A serine flanked by a threonine and a histidine offers a compact cluster of hydrogen-bonding groups on a loop of the target, a coil containing protein from unclassified Caudoviricetes. Nearby lie aromatic side chains and several acidic residues, and a 71-residue minibinder spans this surface with two helices. All structures described here are computed, and the effect of each substitution is assessed at the modelled interface rather than measured.

The target sequence is: MKHKHYDMIVAKAANMDLVVFQVDPNGKNKVWSEYYCEEDGDFPLFYQNCNYFLCLPQHKEACLHWLNGGAIESNETKSWVEVDSLELCTSHWYEGHFFMHEHEEFRIKPKKEKRWIAFNHENGNVFGTYSSEFNCKRAWPNLQTLEIEVEVSPQAN

The starting binder is: SEAERAETLRLIAETKQAIATNKRKQARVLAEIQRLPPGSEDHEDHVDTFRRIIIRIDTAEKTLAKLQAQL

In the starting model, the binder's first helix sets Glu14 against Cys89, Thr90, Ser91 and His92 of that loop. Its second helix presents Arg52 and Arg56 to target glutamates and runs on past target Tyr94. Each step modifies the running best, which is initially this design.

The first step makes the mutant R10T, E41V, T63I, and predicted binding is diminished. Binder Thr10 lacks the hydrogen bond that arginine makes to target Ser91, while Ile63 rests against target Tyr94 as threonine does. Position 41 has no stable contact in either form. Binder Thr59 also loses its hydrogen bond to the backbone of target Gly96, but the decline cannot be assigned to any one substitution.

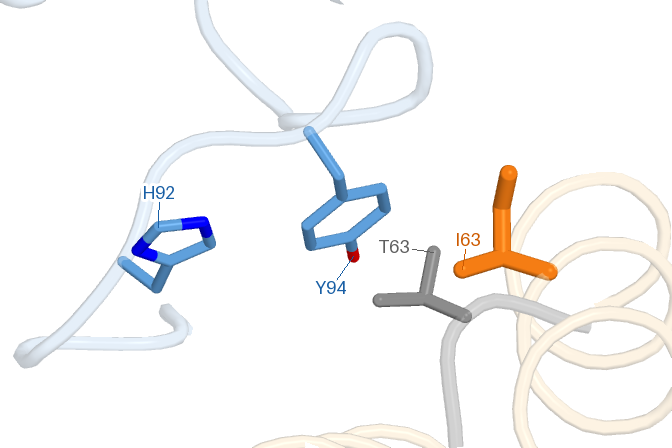
T63I beside target His92 and Tyr94, with the old side chain in gray, the new one in orange and target residues in blue. These views use one predicted model apiece and draw its polar contacts as dashes; a bond that most other predictions lack is treated as absent in the text.

Swapping in E14F is expected to leave a far weaker binder. Binder Glu14 hydrogen-bonds to the side chains of target Thr90, Ser91 and His92, and to the loop backbone. The variant cannot be placed reliably on the target, so its contacts are unknown, but a phenyl ring has no means of reproducing those bonds.

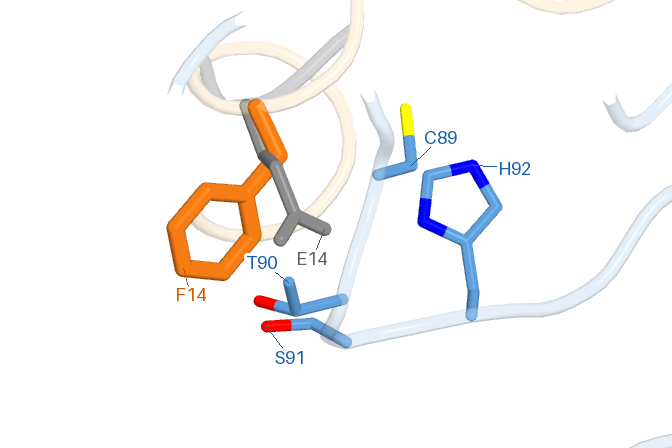
E14F laid onto the earlier design's pose, with target Cys89, Thr90, Ser91 and His92.

The E14L, T21M variant is predicted to bind less tightly than the running best. Binder Leu14 merely leans on target Thr90, while Met21 covers target Asp84, Leu86 and Glu87 as threonine does. The second helix gains some contacts and sheds others, but the missing hydrogen bonds at position 14 are a plausible contributor, although neither substitution is tested alone.

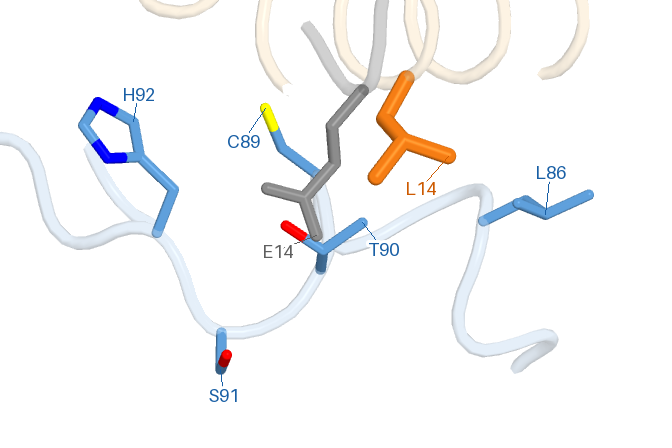
E14L with target Leu86 and the loop from Cys89 to His92.

The calculations indicate that Q17E, D45E and I55R together disfavor complex formation. In the running best, binder Gln17 lies against target Leu86, Asp45 meets target Lys78, and Ile55 grazes target His101. No dependable arrangement emerges for the variant, so contacts cannot explain the result.

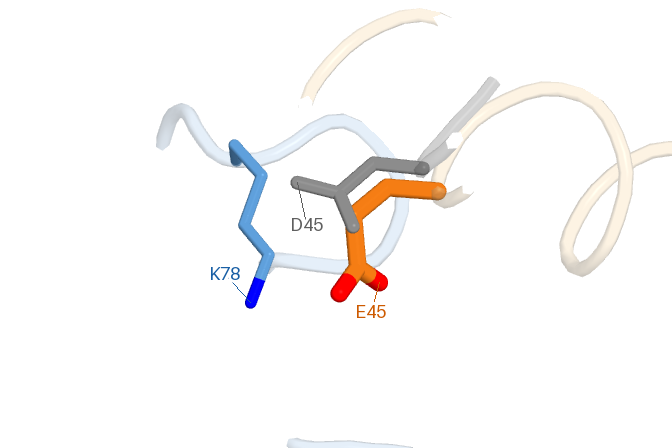
D45E beside target Lys78.

In the mutant E14H, modelled binding is greatly diminished. The binder's placement becomes uncertain, whereas glutamate holds a defined position against target Thr90 and Ser91. Histidine can form hydrogen bonds, so polarity alone seems insufficient: its ring probably cannot accept them from several directions as a carboxylate does.

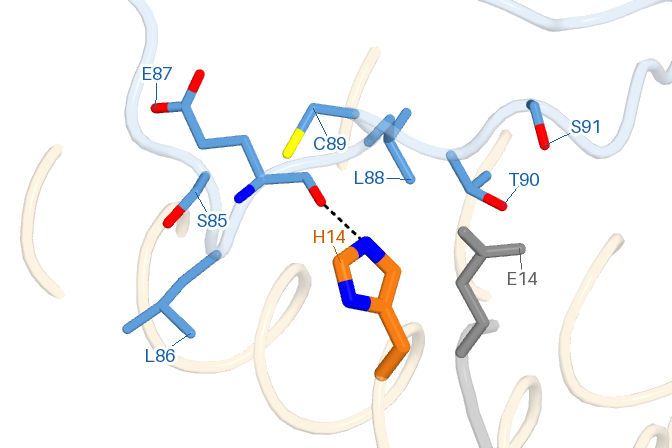
E14H with the target segment from Ser85 to Ser91.

Introducing Q17E and T21K gives a weaker binder in the prediction. Binder Glu17 stays against target Leu86, and Lys21 gives up that leucine while forming a salt bridge with target Asp84. Further along the helix, binder Arg10 and Leu11 lose contact with target Ser91, and Glu14 with target Cys89. The new charge pair apparently does not offset these losses.

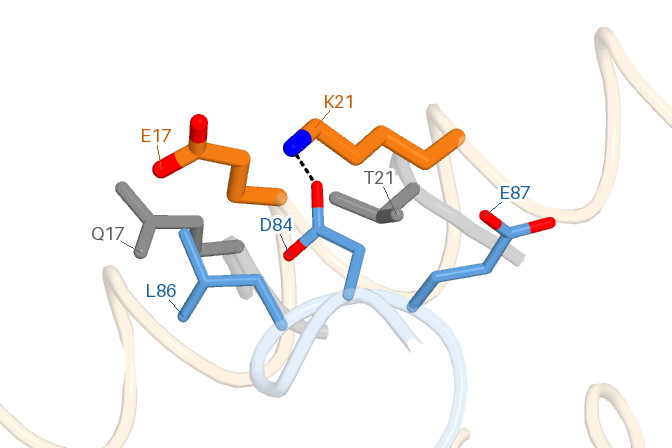
T21K and Q17E with target Asp84, Leu86 and Glu87.

The R10S variant is computed to bind about as tightly as the running best, and it is not retained. Shortening the binder's arginine removes its hydrogen bond to target Ser91 and supplies no lasting replacement. That bond seems to be worth little, perhaps because a flexible surface arginine is equally well satisfied by water.

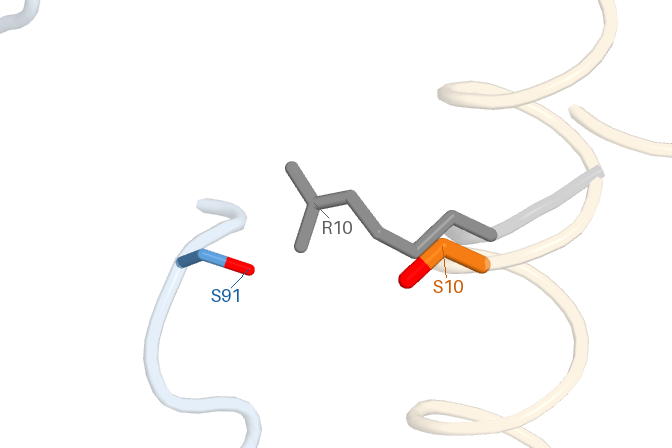
R10S beside target Ser91.

According to the calculations, E14K strongly disfavors the complex. No reliable bound geometry is obtained. Lysine reverses the charge at binder position 14 and replaces a hydrogen-bond acceptor with a donor, which presumably suits neither the backbone amides nor the hydroxyl arrangement of target Thr90 and Ser91.

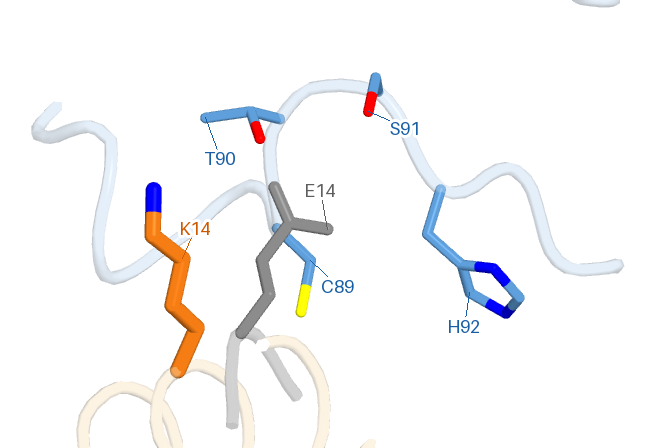
E14K with target Cys89, Thr90, Ser91 and His92.

In the mutant T59G, predicted binding is enhanced, and this becomes the running best. Binder Thr59 presses on target Gly96 and hydrogen-bonds to its backbone, whereas glycine only brushes target Tyr94 and Gly96. Elsewhere on the second helix, Asp45 gains contact with target Thr77, Thr49 moves its hydrogen bond from the backbone of target Glu76 to that of Thr77, and Arg52 bonds to the backbone of target Asn75. Removing the side chain may let the whole helix settle more favorably.

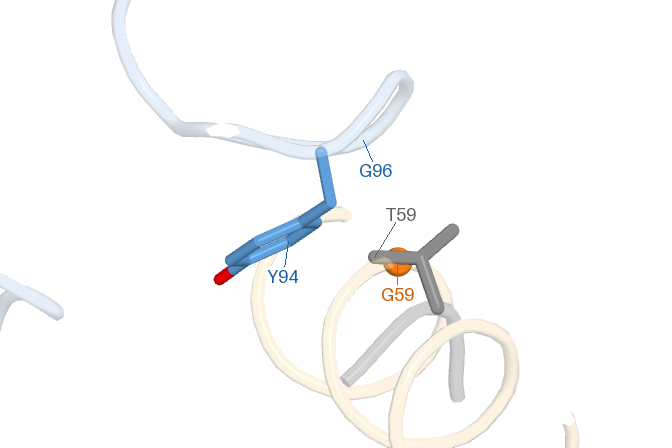
T59G with target Tyr94 and Gly96.

Adding A18T, A60V and K66H is expected to weaken the binder greatly. Both alanines sit at the edge of contact with the target. Binder Thr18 now bonds to the backbone of target Leu86 and touches Cys89, Val60 meets target Tyr94, and His66 loses a marginal contact with target Asp7. However, hydrogen bonds disappear from binder Arg10 and Thr49, and between Glu14 and target His92. The extra bulk may push the helices out of place.

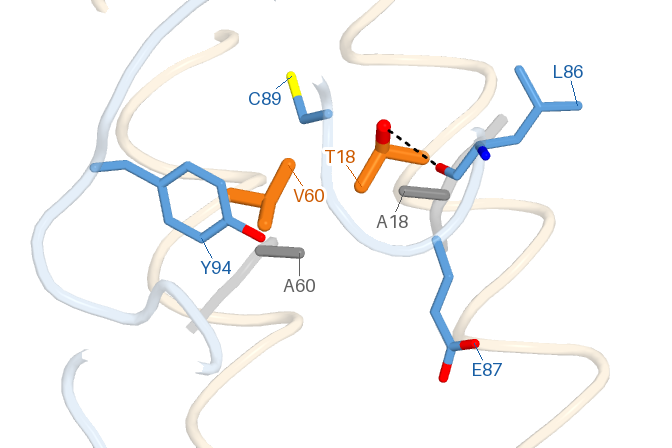
A18T and A60V with target Leu86, Glu87, Cys89 and Tyr94.

The T21R, T49L variant is predicted to bind more tightly than the running best, and both substitutions are carried forward. Binder Arg21 keeps contact with target Leu86 and forms a salt bridge with Asp84. Binder Leu49 trades threonine's hydrogen bond for packing across target Glu76 and Thr77, as a larger nonpolar side chain can against the carbon atoms of polar residues. Either change could account for the gain, which comes although binder Arg56 loses its salt bridge to target Glu76.

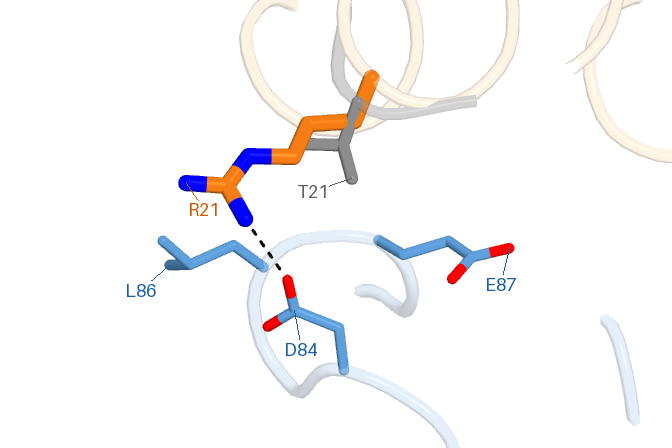
T21R with target Asp84, Leu86 and Glu87.

The calculations indicate that D45W with I55L strongly disfavors complex formation. Binder Asp45 by now pairs with target Lys78. Tryptophan lies along that lysine and bonds to the backbone of target Glu76, while Leu55 draws back from target His101. Binder Asp42 takes over the salt bridge, but His46 and Leu49 both leave target Thr77, suggesting that the large ring disturbs the local fit.

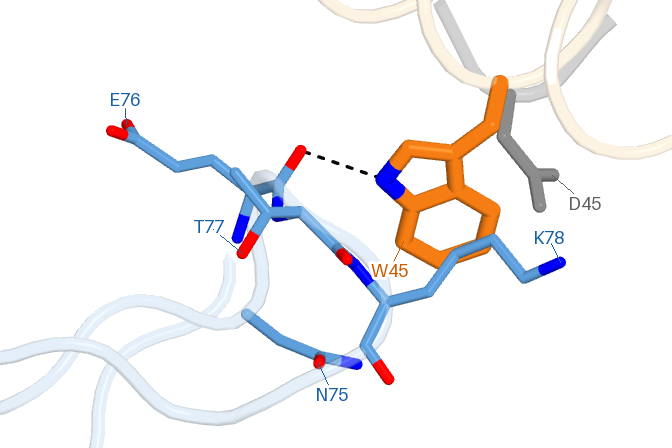
D45W with target Asn75, Glu76, Thr77 and Lys78.

For the mutant E14R, N22E, computed binding falls sharply. Binder Arg14 bonds only to the backbone of target Cys89, in place of the glutamate's network. Binder Asn22 donates a hydrogen bond to the backbone of target Glu87, whereas Glu22 brings a like charge close to that residue, and binder Lys25 loses its salt bridge there. Both substitutions plausibly contribute.

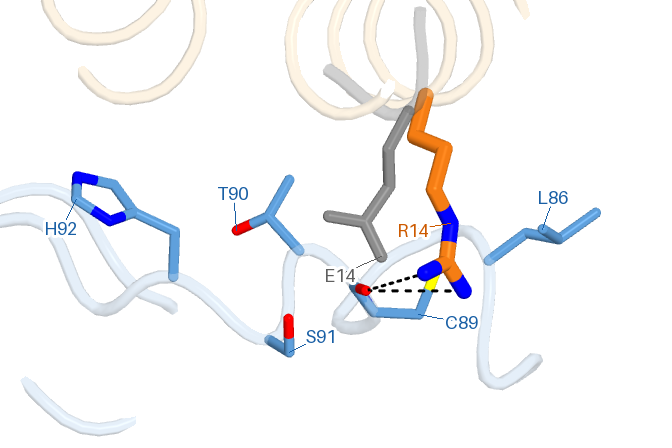
E14R with target Leu86 and the loop from Cys89 to His92.

Swapping in L11T and A60Q is predicted to leave a weaker binder. Binder Thr11 still touches target His92 but, unlike leucine, misses Ser91. Binder Gln60 exchanges alanine's contact with target Tyr94 for a hydrogen bond to the backbone of target Glu87, and binder Arg56 loses its salt bridge to that glutamate. The glutamine may be intruding on the arginine's space.

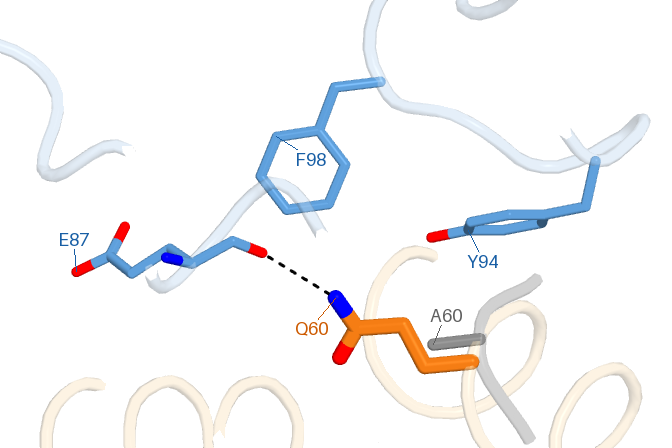
A60Q with target Glu87, Tyr94 and Phe98.

The Q17F, R56E variant is modelled as binding far less tightly than the running best. Before the change, binder Gln17 lies against target Leu86, and binder Arg56 bridges target Glu87 and Glu104 while resting on Phe98. The variant has no trustworthy placement, so its contacts are unknown. Repulsion between Glu56 and those glutamates is a reasonable inference, though the phenylalanine at 17 may also play a part.

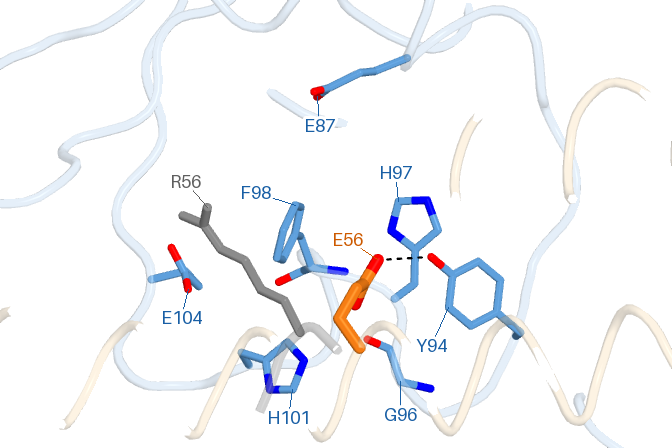
R56E with target residues including Glu87, Phe98 and Glu104.

The calculations indicate that R21V, N22L and I54G together favor complex formation, and this variant becomes the running best. Binder Val21 forgoes the salt bridge with target Asp84 and nestles against Leu86 and Glu87. Binder Leu22 replaces asparagine's hydrogen bond with packing against target Glu87, which binder Ala18 now joins. Position 54 has no persistent contact before or after. A close nonpolar fit around this short target helix may outweigh the polar bonds surrendered, although no substitution is tested alone.

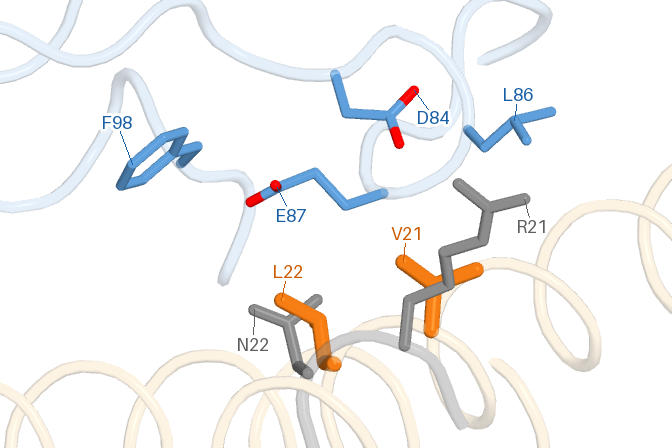
R21V and N22L with target Asp84, Leu86, Glu87 and Phe98.

In the mutant E41L, I55N, A60Y, predicted binding is greatly diminished. Binder Leu41 cannot keep the salt bridge that glutamate now makes with target Lys78, and position 55 remains marginal to target His101. Binder Tyr60 gains hydrogen bonds to target Tyr94 and the backbone of Glu87 and Cys89, yet binder Leu11 and Glu14 lose contacts with target Ser91. The ring may wedge the loop away from the first helix.

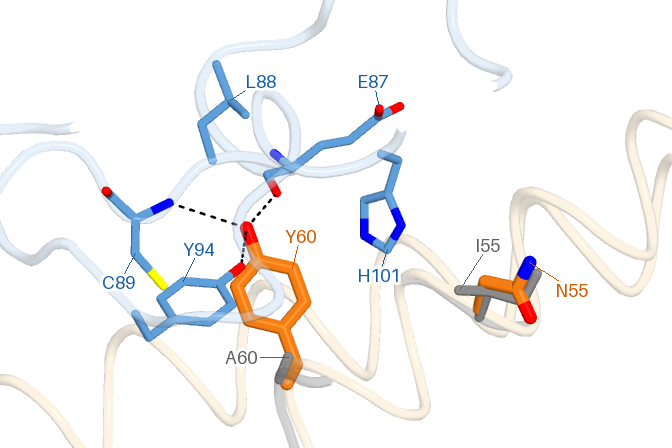
A60Y and I55N with target Glu87, Leu88, Cys89, Tyr94 and His101.

Introducing T15K is expected to give a far weaker binder. Binder Lys15 retains threonine's contact with target Cys89 and extends to Tyr94. Meanwhile, binder Leu11 and Glu14 cease to lie against target Ser91, and Glu14 loses its bond to that residue's backbone. The longer, charged side chain probably unseats its neighbors from the loop.

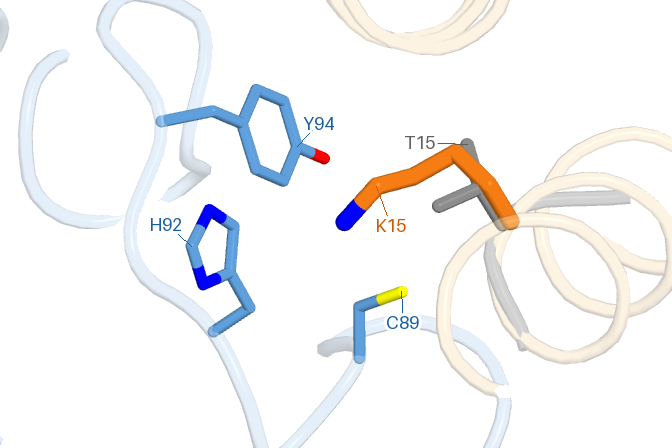
T15K with target Cys89, His92 and Tyr94.

The L22F, R52M variant is predicted to bind less tightly than the running best. Binder Phe22 reaches target Phe98 as well as Glu87. Binder Met52 touches target Glu104 but lacks arginine's salt bridge to it and its hydrogen bond to the backbone of target Glu76. Binder Arg56 switches its salt bridge from target Glu87 to Glu104, so poorer charge pairing may underlie the decline.

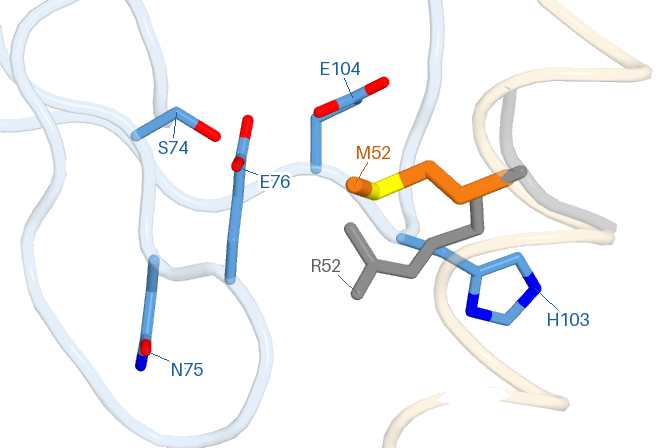
R52M with target Ser74, Asn75, Glu76, His103 and Glu104.

The best design overall carries T21V, N22L, T49L, I54G and T59G. It is predicted to bind far better than the start, with a confidently modelled interface.

Its sequence is: SEAERAETLRLIAETKQAIAVLKRKQARVLAEIQRLPPGSEDHEDHVDLFRRIGIRIDGAEKTLAKLQAQL

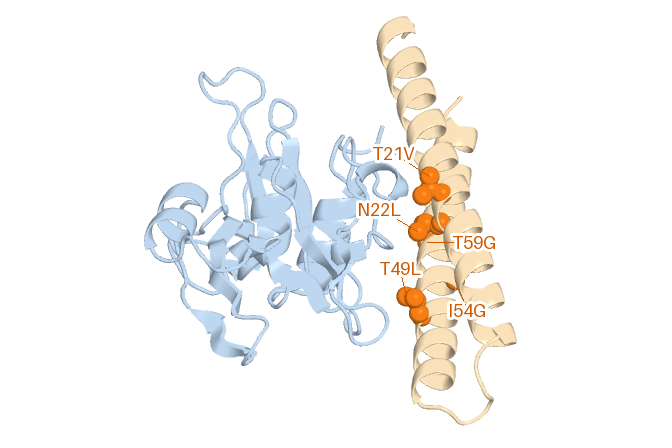
The final complex, with the target in pale blue, the binder in pale orange and side chains that differ from the start as orange spheres.

The predictions favor, above all, a glutamate at binder position 14 to accept hydrogen bonds from target Thr90 and Ser91, supported by binder Leu11 and a compact Thr15. Arg10 appears dispensable. Around target Leu86 and Glu87 they favor moderate nonpolar side chains at binder positions 21 and 22, and over target Glu76 and Thr77 a leucine at 49, although these preferences rest on combined substitutions. The favored design also matches charges, with binder Lys25, Arg52 and Arg56 facing the target's glutamates, and Glu41 and Asp45 facing its Lys78.

Where the chains approach closely, the predictions favor small binder residues: glycine at 59 and, less directly, alanine at 18 and 60. They argue against replacing Glu14, placing acids at 22 or 56, or adding bulk at 15, 18, 45 or 60, where new contacts repeatedly come with the loss of existing ones.